Exploring a minibinder one design at a time

The target is Pyridoxamine 5'-phosphate oxidase putative domain-containing protein.

Target sequence: MSAEAGGEVERALWALRAYDTTALATVSDSGPHVAGVFFAPEVEDGRIQLVLAVLDGSRKASDIALDPRVAFMCSPGNPSRWIQGWGSANRADVDDSGRLELFRRLLAHAPGAKQFVDNLPVHPFIVAVRELKVVEVLGKPPLLLTFD

Starting binder: MSSIEELFEEIREIFNEEQMELVEAILKFVENGDGDLKKLKKHADAFREIAENEEKRDLLADFLEELVRTMDLSPQVRAALMYLINMLN

This is the structural model for those sequences.
Amino acid sequence: MSAEAGGEVERALWALRAYDTTALATVSDSGPHVAGVFFAPEVEDGRIQLVLAVLDGSRKASDIALDPRVAFMCSPGNPSRWIQGWGSANRADVDDSGRLELFRRLLAHAPGAKQFVDNLPVHPFIVAVRELKVVEVLGKPPLLLTFD
Amino acid sequence: MSSIEELFEEIREIFNEEQMELVEAILKFVENGDGDLKKLKKHADAFREIAENEEKRDLLADFLEELVRTMDLSPQVRAALMYLINMLN
């Protein structure tokens, strides 16, 4: 099912906004790797993307450079609700002013990332989300979105 | 020799002078009881160089993990070290 209604995209965005970190899975030659990462969800042209704060040179940055396939999960630590998705990640191809603008938007959502963004060689990465599943509460049908 | 001392010795064997300055700046978090990442800003290039080298990255992460596991750290230092470990991953 594709994402056809702005209402469903907005509901998914609202659910994602409950979190400022996600568990991000990357692909490597030695198998999958998973790590926490600060993120902000955004809507761009009717599609959901995640802006990530990633340390250049990190394991996840290196994995993404070789294979852009990623998955992610957000959960409050109990099985009553969660969000899971997958897509493609890339290091954002931006100059210094573009970096500052992306991080301004990230920090509005995830202020806990500020000390890392300001002081360490962190760069924005973008996840173009292909599929997203939002379990808002058990007993309610999940929200399922697909993006081209 | 403790696990911390063994890891530090390995770090000293392979990190260059600028990279050792970063390690010393991180150790001052433990000494001073605060985790102010502004004190790492001048070492950002060294941090990136360590992260880009798998052997050095893993050794630094192991060292920080051992500090967190074995030392009586203030909450601020513990949080700072755990974030640095996570960022290397």

All structures and outcomes here are computed, and none has been checked by experiment.

Q: The starting binder is our first incumbent, the design to beat. Its S74 has no steady target contact, while M87 touches target L55, F116 and L120. Does S74T/M87A leave predicted affinity intact?

A: Yes, it is about the same, and the incumbent stays. A87 still reaches L55 and F116, and binder L84 takes over at L120, so the long methionine seems dispensable.

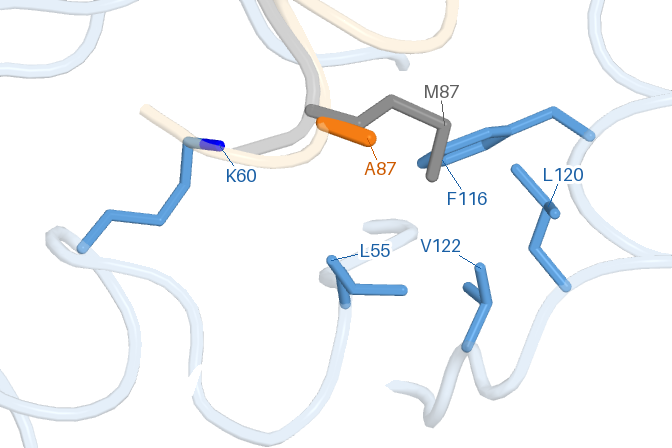
M87A near target L55, F116 and L120, with the old side chain gray, the new one orange and target residues blue. Only one of the repeated predictions is pictured each time, with dashes for its possible hydrogen bonds; some don't hold up in repeat predictions, and the text doesn't count them.

Q: Binder L37 rests against target Q115 and F116, and binder E52 against G57. Imagine a version differing only by L37Q/E52A. How would its affinity compare?

A: Predicted affinity is far lower. Q37 keeps the same neighbors, but a polar amide may suit F116 less than leucine does. A52 only grazes G57, so either change could be responsible.

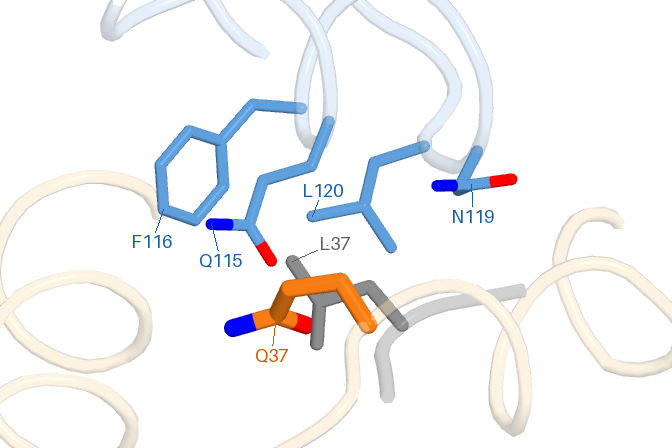
L37Q near target Q115 and F116.

Q: Binder K38, next to L37, lies against target N119. Does L37D/K38I improve on the incumbent?

A: No, predicted binding declines sharply. D37 touches Q115 but loses F116, and I38 trades N119 for a backbone hydrogen bond to Q115. A charge may be unwelcome where leucine sat.

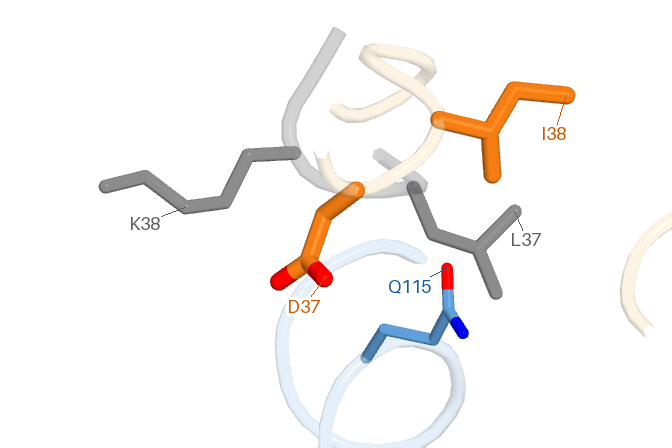
L37D/K38I near target Q115, with the old binder laid onto the new pose.

Q: Binder R57 hydrogen-bonds to the target's G57 backbone and leans on R59 despite their like charges. Binder N86 bonds to G36 and K60, and N89 touches H33 and pairs backbones with R59 and K60. Does R57L/N86Q/N89E undermine the interface?

A: Yes, the prediction is worse. Q86 and E89 preserve the hydrogen bonds, and E89 adds one to H33. L57, however, loses arginine's bond and most of its contact, a plausible cost.

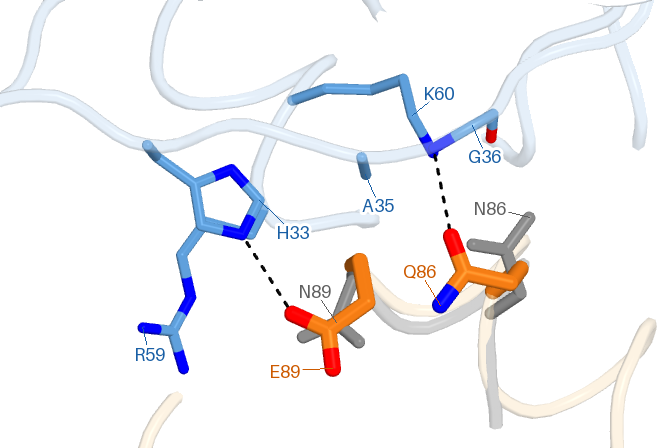
N89E and N86Q near target H33, G36, R59 and K60.

Q: Binder A25 has no steady target contact, R48 meets target D56 and P121, and Y83 meets F116. Does A25F/R48K/Y83M push affinity up or down?

A: Neither, by the prediction, so the incumbent stays. F25 makes no lasting contact, K48 retains only P121, and M83 reaches both F38 and F116. Gains and losses may cancel.

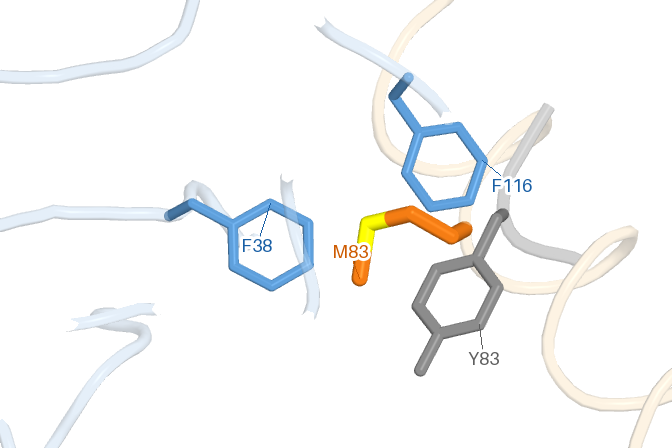
Y83M near target F38 and F116.

Q: Binder F47 and M87 both touch target L55 and L120, and L88 pairs its backbone with R59. How would binding shift with F47P/M87F/L88R?

A: It is predicted to weaken greatly, and the binder cannot be placed reliably. Proline may disrupt the fourth helix, or F87 may crowd the interface, but there are no dependable contacts to check.

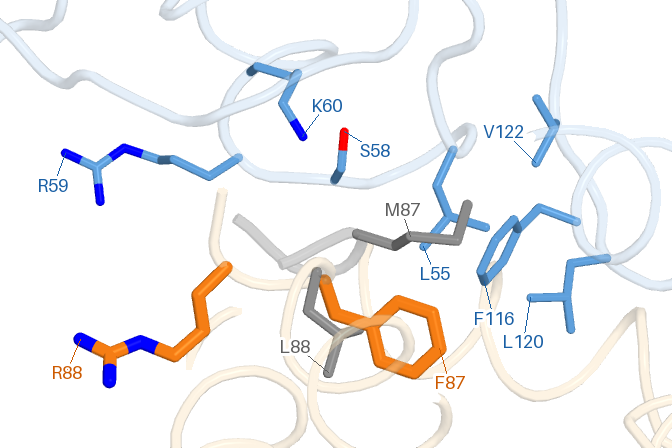
M87F and L88R near target L55, R59 and F116, with the variant laid onto the earlier design's pose.

Q: Binder G35, in a loop, just brushes target Q115, near L37's contact with Q115 and F116. L88 bonds to the R59 backbone. Does G35E/L37A/L88N leave affinity intact?

A: No, predicted affinity drops steeply, with no trustworthy binding arrangement. Losing the leucines' nonpolar bulk or glycine's flexibility could each matter.

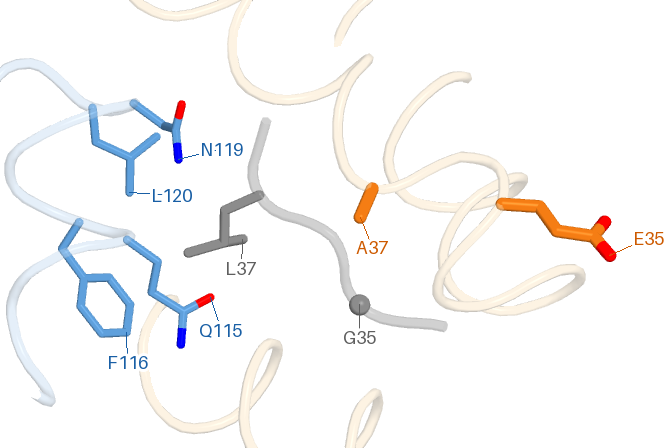
L37A and G35E near target Q115 and F116, with the variant laid onto the earlier design's pose.

Q: Binder E52 touches target G57, and L84 grazes L120. How would a version carrying E52D/L84R compare?

A: Its predicted affinity is much lower, and its placement is uncertain. Arginine may fit poorly in nonpolar surroundings, and aspartate favors helices less than glutamate does.

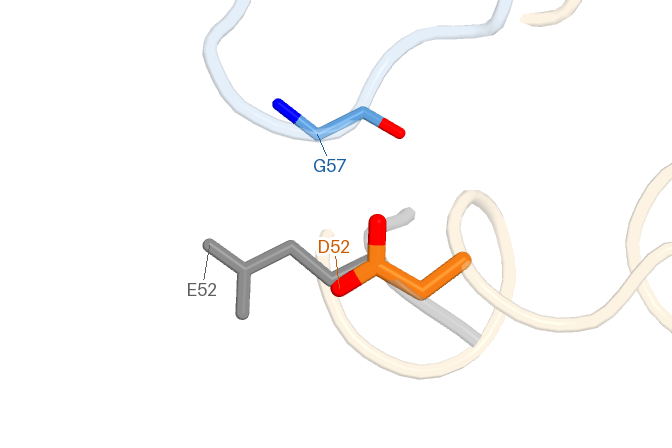
E52D near target G57.

Q: Binder R57 bonds to target G57, L84 sits at the edge of L120, and N89 meets H33, R59 and K60. Does R57I/L84N/N89I improve binding?

A: No, predicted binding falls a long way, and no convincing complex emerges. Isoleucine cannot supply arginine's side-chain hydrogen bond, though the other substitutions may contribute too.

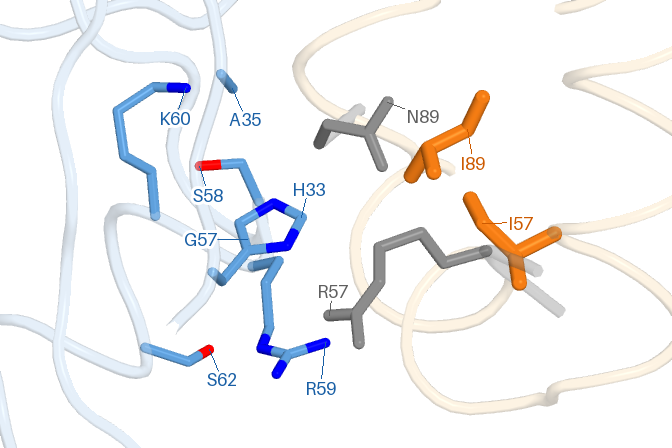
N89I and R57I near target H33, G57, R59 and K60.

Q: Binder F47 and M87 share target L55 and L120, with M87 also reaching F116. Does F47M/M87A undermine what the incumbent does well?

A: No, it builds on it in the prediction and becomes the incumbent. M47 touches L55 and P121, while A87 keeps L55 and F116. Binder G35 and L37 gain backbone hydrogen bonds to Q115, although R57 loses its bond to G57. Slimmer side chains may let the binder settle differently. M87A made little difference alongside S74T, which hints at F47M or the combination.

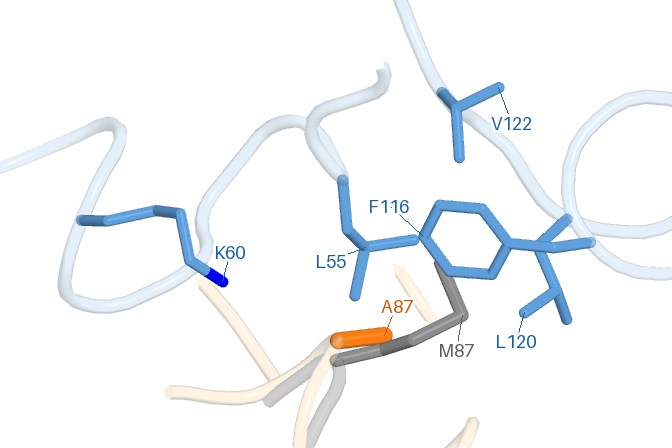
M87A near target L55, F116 and L120.

Q: Binder K38 now only skims target Q115 and N119, while R57 still leans on R59. Does K38L/R57N push affinity up or down?

A: Far down, as predicted. L38 and N57 make only faint contact, and binder L37 loses its bond to Q115. Binder D58 gains a salt bridge with R59, but that apparently cannot compensate.

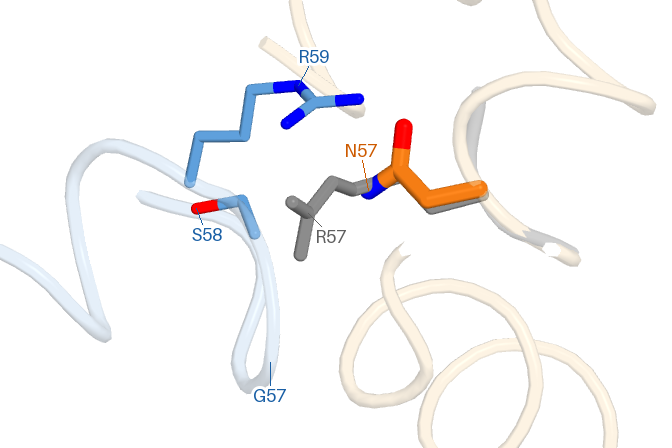
R57N near target G57, S58 and R59.

Q: Binder M47 touches target L55 and P121, and E52 now grazes G57. How would binding shift with M47Y/E52K?

A: It is expected to weaken greatly. Y47 adds L120, K52 stays marginal, and binder G35 loses its bond to Q115. These small changes hardly explain the drop, though reversing the charge near target R59 and K60 might hurt.

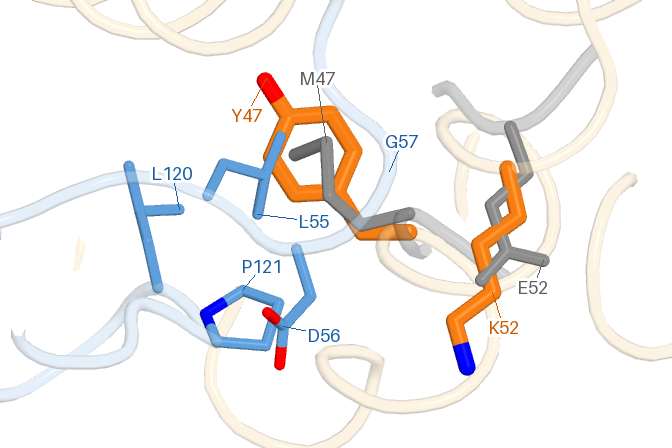
M47Y/E52K near target L55, G57, L120 and P121.

Q: Binder A44 touches target P121, Y83 now touches F38, and Q76 has no steady contact. Does A44K/Q76E/Y83F leave affinity intact?

A: Predicted affinity actually increases, making this the incumbent. K44 stretches along N119 and L120 and hydrogen-bonds to the D118 backbone, despite the positive R99 nearby. F83 meets both F38 and F116, while E76 stays clear. Binder R57 regains its bond to G57, and the bonds to Q115 disappear. Lysine's reach and the aromatic packing may both help.

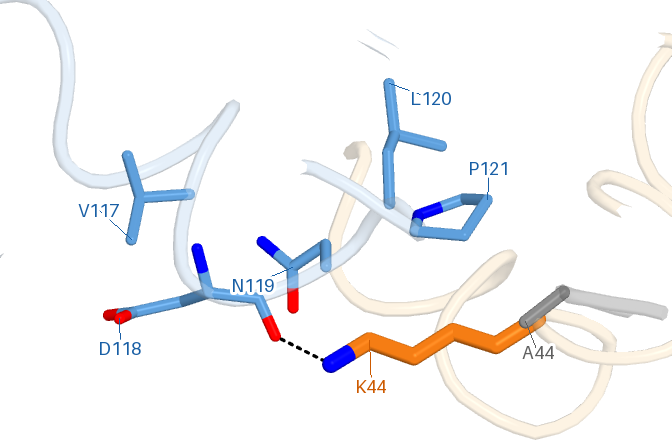
A44K near target D118, N119, L120 and P121.

Q: Binder M47 now touches only target P121, while L88 rests on L55 and pairs backbones with R59. How would M47L/L88Y compare?

A: Predicted affinity is far lower. L47 and Y88 keep the same partners, so the contacts do not explain the loss.

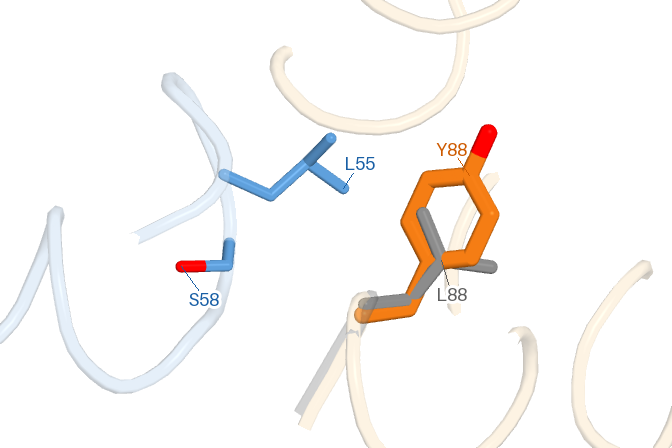
L88Y near target L55 and S58.

Q: Binder L37 lies against target Q115, and R48 against P121. Does L37H/R48L improve binding?

A: No, predicted binding declines. H37 touches N119 and makes a backbone bond to Q115, and L48 adds D56, but binder K38 loses N119. The cause is unclear, although every design replacing L37 has fared worse.

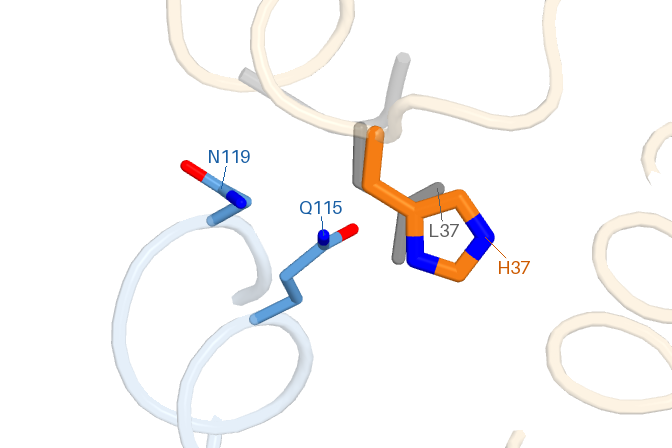
L37H near target Q115 and N119.

Q: Binder A51 sits against target G57, while A80 and M82 have no steady contact. Does A51S/A80T/M82E undermine the incumbent?

A: No, predicted binding improves, and this design takes over. S51 keeps G57 and hydrogen-bonds to the D56 backbone, and binder M47 picks up L120. A small hydroxyl plausibly suits this loop, though T80 and E82, still without steady contacts, could help indirectly.

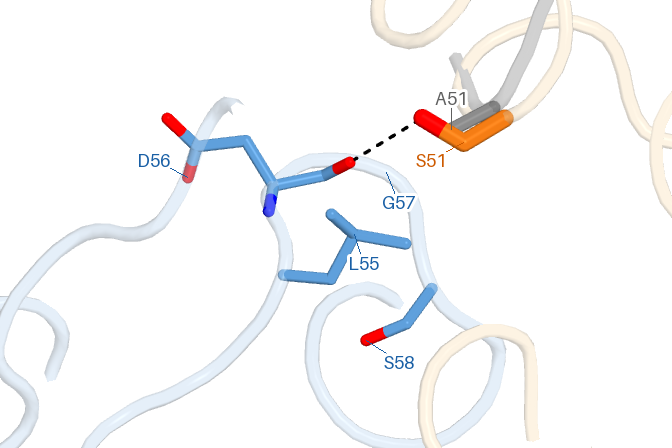
A51S near target D56 and G57.

That design is the overall best, predicted to bind far better than the start and with a confidently modelled interface. It carries A44K/F47M/A51S/Q76E/A80T/M82E/Y83F/M87A.

Final binder: MSSIEELFEEIREIFNEEQMELVEAILKFVENGDGDLKKLKKHKDAMREISENEEKRDLLADFLEELVRTMDLSPEVRATLEFLINALN

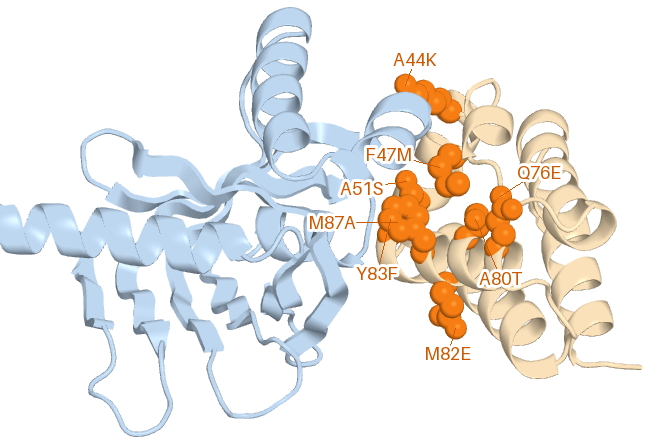
The final complex, with the target pale blue, the binder pale orange and side chains that differ from the start as orange spheres.

The predictions favor a binder that covers the target's nonpolar F38, L55, F116, L120 and P121 while hydrogen-bonding to the backbone around them. On the binder, that means leucine at 40 and 88, flexible methionine at 47 and phenylalanine at 83, with alanine sufficient at 87. Binder L37, K38 and K41 line target Q115 and N119.

For hydrogen bonds, the predictions favor a long lysine at binder position 44 for target D118, a small serine at 51 for D56, and arginine at 57 for G57. Binder residues 86 to 89 hold target H33, G36, R59 and K60, largely through backbone bonds.

They argue against replacing binder L37, K38, E52, R57 or L88, putting polar residues at 84, or using proline, tyrosine or leucine at 47. Every design changed several residues together, so these preferences remain inferences.